Designing a nanobody against acylphosphatase

A helix-borne tryptophan, next to an arginine and a glycine-rich loop, marks this binding site on acylphosphatase (acyP) from Lacticaseibacillus paracasei. All structures and outcomes here are computed predictions, and none has been tested experimentally.

Target sequence: MVKLAKQIVVRGRVQGVGFRWATKMIADNLDISGTIENRSDGSVFIQAAGEPLNLAKFVAKVKAGPNPYANVSTYEEQPLEDVPNFRGFQVTG

Starting nanobody: QVQLVESGGGVVQPGRSLRLSCAASGFTFSSYDMGWYRQAPGKQRELVASISDSGGYTNYADSVKGRFTISRDNSKNTMYLQMNSLKPEDTAVYYCARDLFYSEPGYSDYWGQGTQVTVSS

The two are predicted to dock like this:
């Protein structure tokens, strides 16, 4: 299967609520590789790569909030043209 | 390995203040969001306040907004909860927790032992 990759920016109640580690658990369970980090403007930035069906499931769970304390009010994505060689899914910042 | 130790609880009159501390060890404290939960007898544990890894973003339950302040000092591996204008309904055991705000099994493994706060006349 061909892997797809996306970069994602989410805003809302997404920092200080365990968002990054909850998202990592989801990614690990769906065999999604990539990175996740807090940005200084309050957003969370994600790079995610995986098989198309699993990536779609990952995106749906991120949009819905990966735990009960998160609230995603805006969601933006762009395709990644070159899929980086991610080693698993890592919290980078 | 991972240890979280709460302190600062006590018995106080309504309207008074307490400051709780959570001393953390066994993990990279500065990499994790943290939270304070409380549990009153016969009630479910509830999130009181949470704070981002850097301390730049905080969240509060409606019942404590304006009265409680969460903070952290990453150089001391310590999180704090300043509790002002205490009310009898704030009576509970208070727990600090690492990054485990989920209702999923296994995510509450990193809780402290708790510190009792009792607000009574």
């Amino acid at each position: 299967m061909v892997k797809l990759a996306k970069q994602i920016v989410v805003r809302g109640r997404v920092q200080g609520v365990g968002f990054r580690w909850a998202t990592k658990m989801i990614a690990d369970n769906l065999d999604i590789s990539g990175t996740i980090e807090n940005r200084s403007d309050g957003s969370v930035f994600i790079q995610a790569a995986g098989e198309p069906l699993n990536l779609a499931k990952f995106v749906a769970k991120v949009k819905a909030g990966p735990n009960p304390y998160a609230n995603v009010s805006t969601y933006e994505e762009q395709p990644l043209e070159d899929v980086p060689n991610f080693r698993g899914f890592q919290v980078t910042g | 390995q991972v240890q979280l130790v709460e302190s600062g609880g006590g018995v106080v009159q309504p309207g008074r203040s307490l400051r709780l501390s959570c001393a953390a060890s066994g993990f990279t404290f500065s990499s994790y969001d943290m939270g304070w939960y409380r549990q009153a007898p016969g009630k479910q544990r509830e999130l009181v306040a949470s704070i981002s890894d850097s301390g730049g973003y905080t969240n509060y339950a409606d019942s404590v907004k304006g009265r409680f302040t969460i903070s952290r000092d990453n150089s001391k591996n310590t999180m704090y909860l300043q509790m002002n204008s205490l009310k009898p309904e704030d009576t509970a055991v208070y727990y600090c927790a690492r990054d485990l705000f989920y209702s999923e099994p296994g995510y509450s493994d990193y809780w402290g032992q708790g510190t009792q706060v009792t607000v009574s006349s």

Residues are numbered sequentially along each chain, without an antibody numbering scheme. At the start, the binder's S31, Y32 and D99 surround target W21. Binder D33 and D53 form salt bridges with target R20, and D33 also hydrogen-bonds to the backbone of target G16, V17 and G18. Each trial is compared with the parent sequence, meaning the best design so far.

Q: What does S31R+S103P do to the starting nanobody?

A: The pair is predicted to boost binding and is carried forward. In CDR1, S31 makes a backbone hydrogen bond to target W21, whereas the longer R31 bonds to the backbone of target V91. In CDR3, S103 has no lasting contact, and P103 only grazes target Y69. Arginine adds reach and proline restricts a loop, but neither substitution can be credited alone.

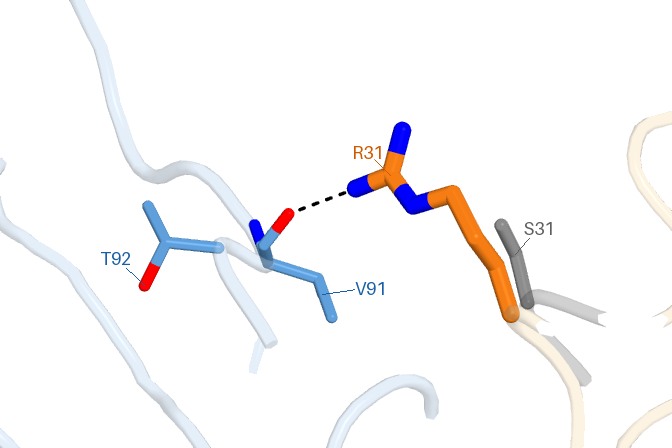
Binder S31R near target V91 and T92, with the old side chain gray, the new one orange and target residues blue. Only one of the repeated predictions is pictured each time, with dashes for its possible hydrogen bonds; the discussion ignores those that don't recur across predictions.

Q: How does Y102T in CDR3 fare?

A: It is predicted to be neutral and is not kept. Y102 brushes target Y69, while the smaller threonine rests against target A22, and binder F101 settles onto the glycine-rich loop. These gains may be offset by losses, since binder R31 lets go of target V91 and binder Y37 of target Y69.

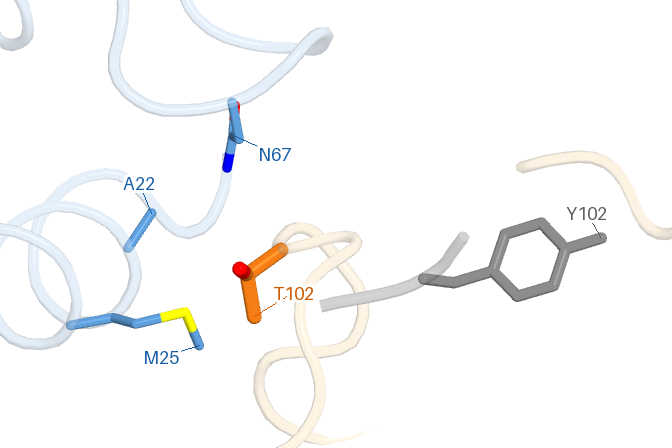
Binder Y102T near target A22, M25 and N67, with the old binder laid onto the new pose.

Q: What follows from R31S+N59E+P103S?

A: The modelled interaction gets much weaker, so the parent sequence stands. The restored serines touch the target only lightly, the bond to target V91 disappears, and binder D33 loses its hydrogen bond to target G16. In CDR2, E59 lies against target R13 as N59 does and adds target V17, but forms no salt bridge despite its charge. Its effect cannot be separated from the two reversions.

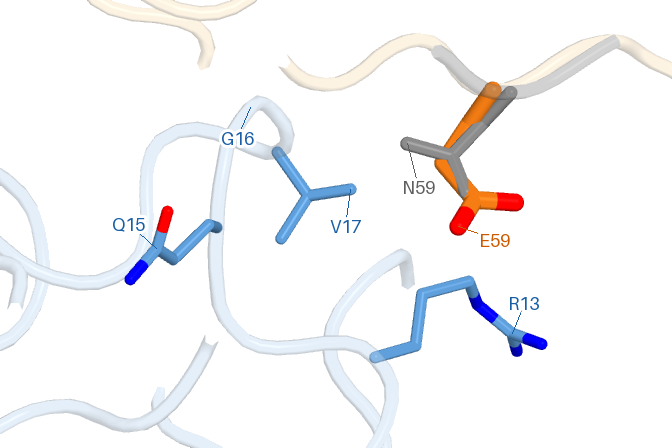
Binder N59E with target R13, Q15, G16 and V17.

Q: And R31S+D33E+P103S?

A: This combination is strongly disfavored by the calculation and is dropped. In CDR1, E33 retains the aspartate's bonds to the glycine-rich loop and target R20 and adds one to target N38, but no longer sits against target G18. S31 lacks the bond to target V91, S103 makes no stable contact, and binder Y37 loses its packing with target Y69. The longer acid may fit less well, although the reversions could also account for the decline.

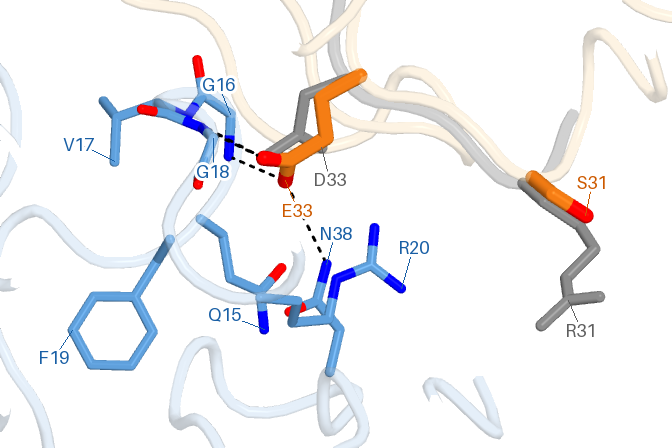
Binder D33E+R31S with target Q15 through R20 and N38.

Q: What is the effect of D53N+Y107I?

A: It is predicted to diminish binding sharply and is not adopted. In CDR2, D53 has a salt bridge with target R20 and a hydrogen bond to target N38, while uncharged N53 merely skims target Q15 and N38. In CDR3, I107 keeps the tyrosine's contact with target M25 and adds W21. Meanwhile, binder Y32 leaves W21, R31 loses its bond to target V91, and D33 rearranges its contacts. Losing the charge beside R20 is a plausible cause, though the isoleucine may contribute.

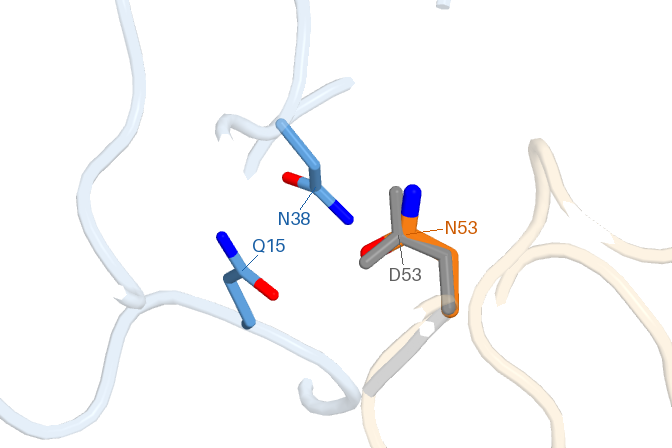
Binder D53N near target Q15 and N38, with the old binder laid onto the new pose.

Q: How does R31S+Y102F+P103S compare?

A: It is predicted to be strongly deleterious, leaving the parent sequence unchanged. F102 lacks the tyrosine hydroxyl but grazes target Y69 just the same, and position 103 stays at the margin. The clearest loss is the bond from binder R31 to target V91, which hardly explains so large a drop. Every trial so far containing R31S+P103S fares badly, a reason for caution in blaming the accompanying substitutions.

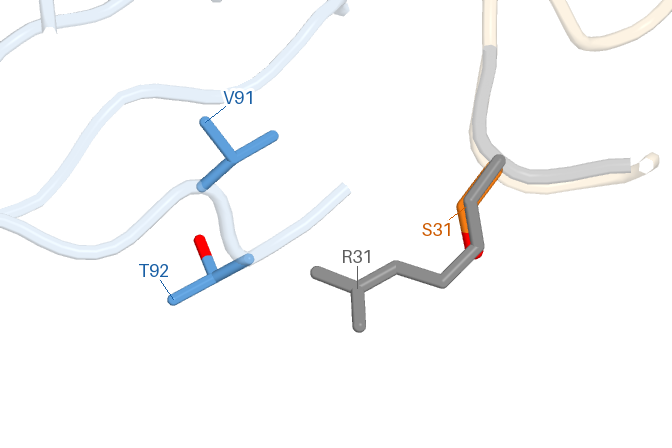
Binder R31S beside target V91 and T92.

Q: What happens with R98K+P103S, both in CDR3?

A: The modelled interaction gets stronger, and both substitutions enter the parent sequence. Neither arginine nor lysine at 98 has a steady target partner, and S103 gives up the proline's faint touch on target Y69. The contacts do not explain the gain, though an effect on loop shape is possible. The proline is evidently dispensable alongside K98.

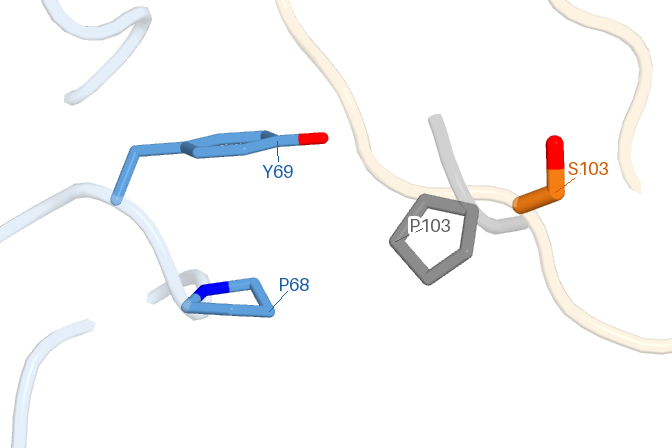
Binder P103S near target P68 and Y69.

Q: What does Y102P+S103Y bring to CDR3?

A: Predicted binding stays about level, and the pair is set aside. Y102 now lies against target N67 and P68, and proline shifts that contact to P68 and Y69. Unlike the detached serine, Y103 rests on target N67 and P68 and bonds to the backbone of P66 and N67. However, binder R31 loses its bonds to target W21 and V91, so the interface may simply be trading contacts.

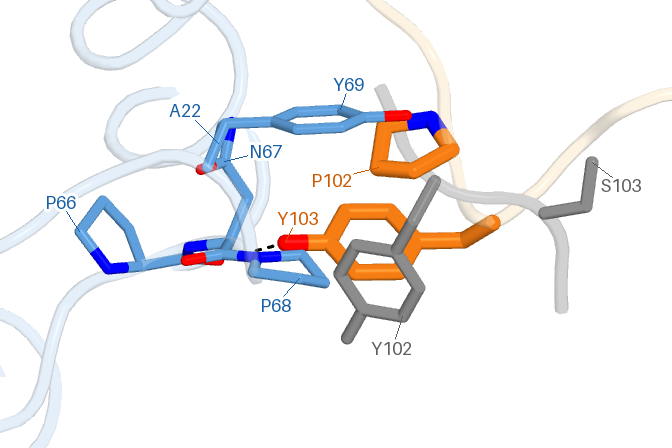
Binder Y102P+S103Y with target A22 and P66 through Y69.

Q: What about S54R+Y102T?

A: The calculation is indifferent, so neither is retained. Position 54 in CDR2 finds no stable partner as serine or arginine. T102 gives up the tyrosine's packing with target N67 and P68 and just brushes Y69, suggesting again that an aromatic ring is optional here.

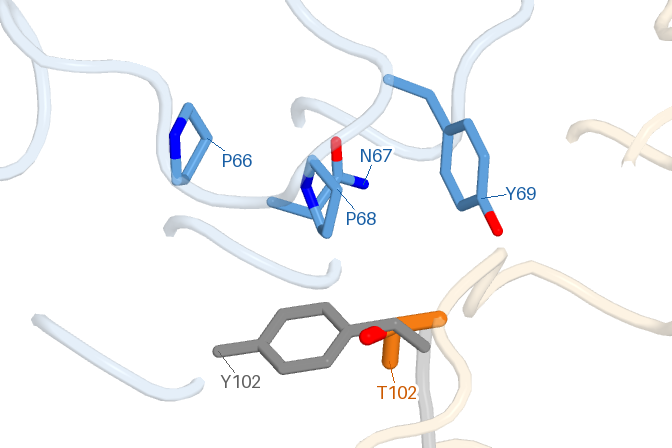
Binder Y102T beside target P66, N67, P68 and Y69.

Q: How does the design respond to N59Y+L100Y?

A: The pair is predicted to be neutral and is not carried forward. Y59 extends the asparagine's contact with target R13 to V17 and Y69. In CDR3, L100 touches target V17 and Y69, whereas the bulkier Y100 lies against G18, W21, A22 and M25 and makes a backbone hydrogen bond to N67. Binder D33, Y37 and D99 each lose a contact, which may cancel the benefit.

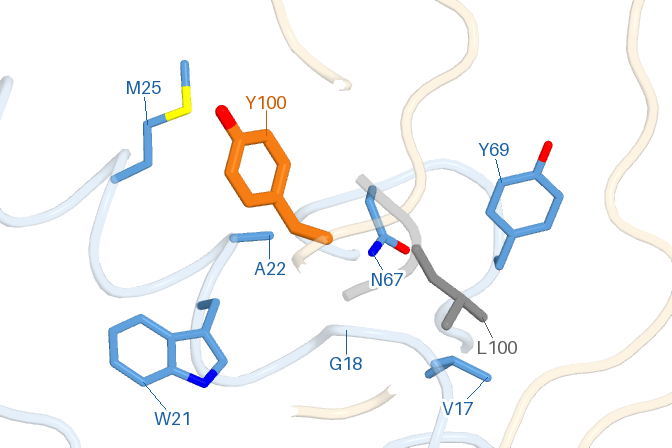
Binder L100Y among target V17, G18, W21, A22, M25, N67 and Y69.

Q: And N59Y+S108M?

A: The calculation slightly favors this pair, which joins the parent sequence. Y59 leans on target R13, as N59 does, and position 108 in CDR3 has no persistent contact before or after. An aromatic ring could offer the arginine a broader surface, but the contacts do not reveal which substitution supplies the small gain.

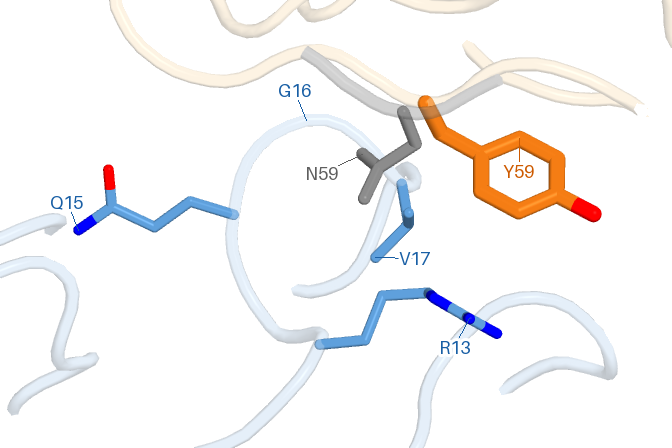
Binder N59Y with target R13, Q15, G16 and V17.

Q: What comes of Y59N+A61E+S103P?

A: The modelled interaction is essentially unchanged, and the parent sequence stays. N59 keeps the contact with target R13 and uses its amide to bond to the backbone of Q15 and G16. Framework position 61 remains out of steady contact, and the previously detached position 103 skims target P68. Binder F101 and Y102 gain packing, while D53 loses its bond to target N38. Any preference for tyrosine at 59 seems modest.

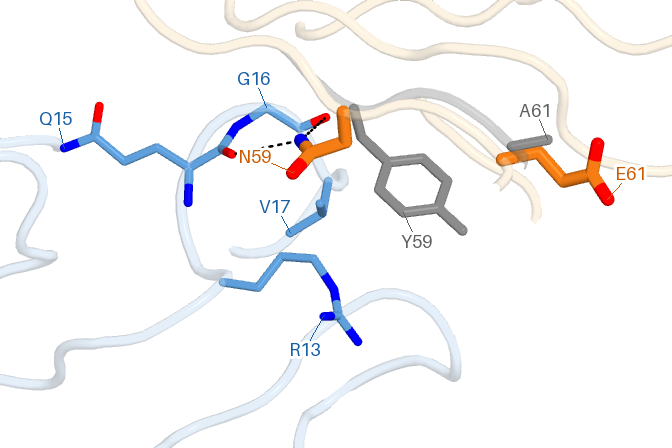
Binder Y59N+A61E with target R13, Q15, G16 and V17.

Q: What does the charge reversal R31D do?

A: It is predicted to be neutral and is not kept. R31 hydrogen-bonds to target W21 and V91, while D31 only grazes R20 and W21. New contacts from binder L100 to target N67 and from binder F101 to target M25 may compensate. Thus neither the positive charge nor the V91 bond appears essential, and losing that bond is an incomplete explanation for the earlier results with serine.

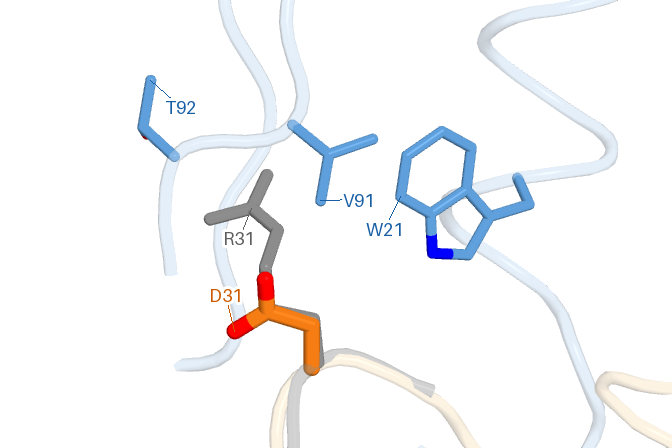
Binder R31D near target W21, V91 and T92.

Q: How does Y110V in CDR3 turn out?

A: Computed binding hardly moves, and the tyrosine stays. Neither residue has a lasting target contact, which probably explains the tolerance for a smaller side chain. Elsewhere, binder Y107 gains a hydrogen bond to the backbone of target W21, and binder D53 loses its bond to target N38.

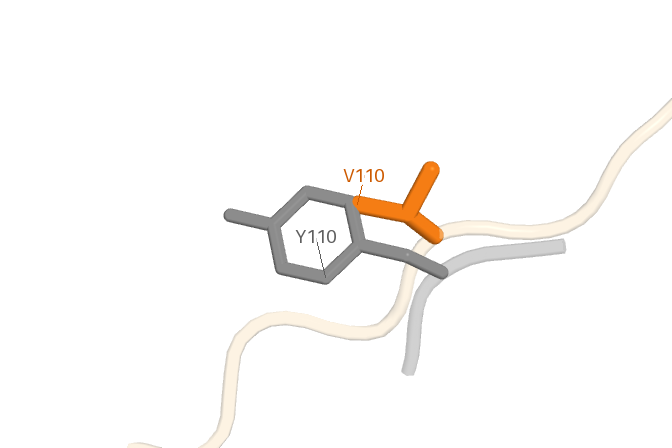
Binder Y110V, with no target residue close enough to be drawn.

The best design overall carries S31R+N59Y+R98K+S108M. It is predicted to bind far better than the starting nanobody, with moderate confidence in the modelled interface.

Final sequence: QVQLVESGGGVVQPGRSLRLSCAASGFTFSRYDMGWYRQAPGKQRELVASISDSGGYTYYADSVKGRFTISRDNSKNTMYLQMNSLKPEDTAVYYCAKDLFYSEPGYMDYWGQGTQVTVSS

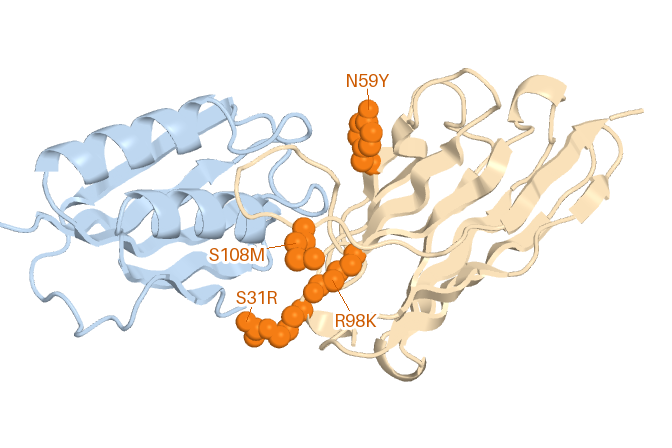
The whole final complex, with the target pale blue, the binder pale orange and side chains that differ from the start as orange spheres.

Q: What does this target want from a binder?

A: The predictions favor short acidic side chains at binder 33 and 53, both pairing with target R20, with D33 also accepting hydrogen bonds from the glycine-rich loop. Around them lies mostly aromatic and hydrophobic packing. Binder Y32 and D99 meet target W21, binder Y107 meets target M25, and binder Y37, L47 and L100 surround target Y69. Binder Y57 covers target Q15 and G42, and binder Y59 rests on target R13.

The best design also has R31, K98 and M108, although their separate contributions are unresolved and aspartate does about as well at 31. Positions 54, 61, 102, 103 and 110 appear tolerant, and extra CDR3 contacts bring no predicted gain when others are lost. The calculation argues against D53N+Y107I, and against R31S+P103S combined with D33E, N59E or Y102F. The safest reading is to preserve the acidic pair and the packing around it.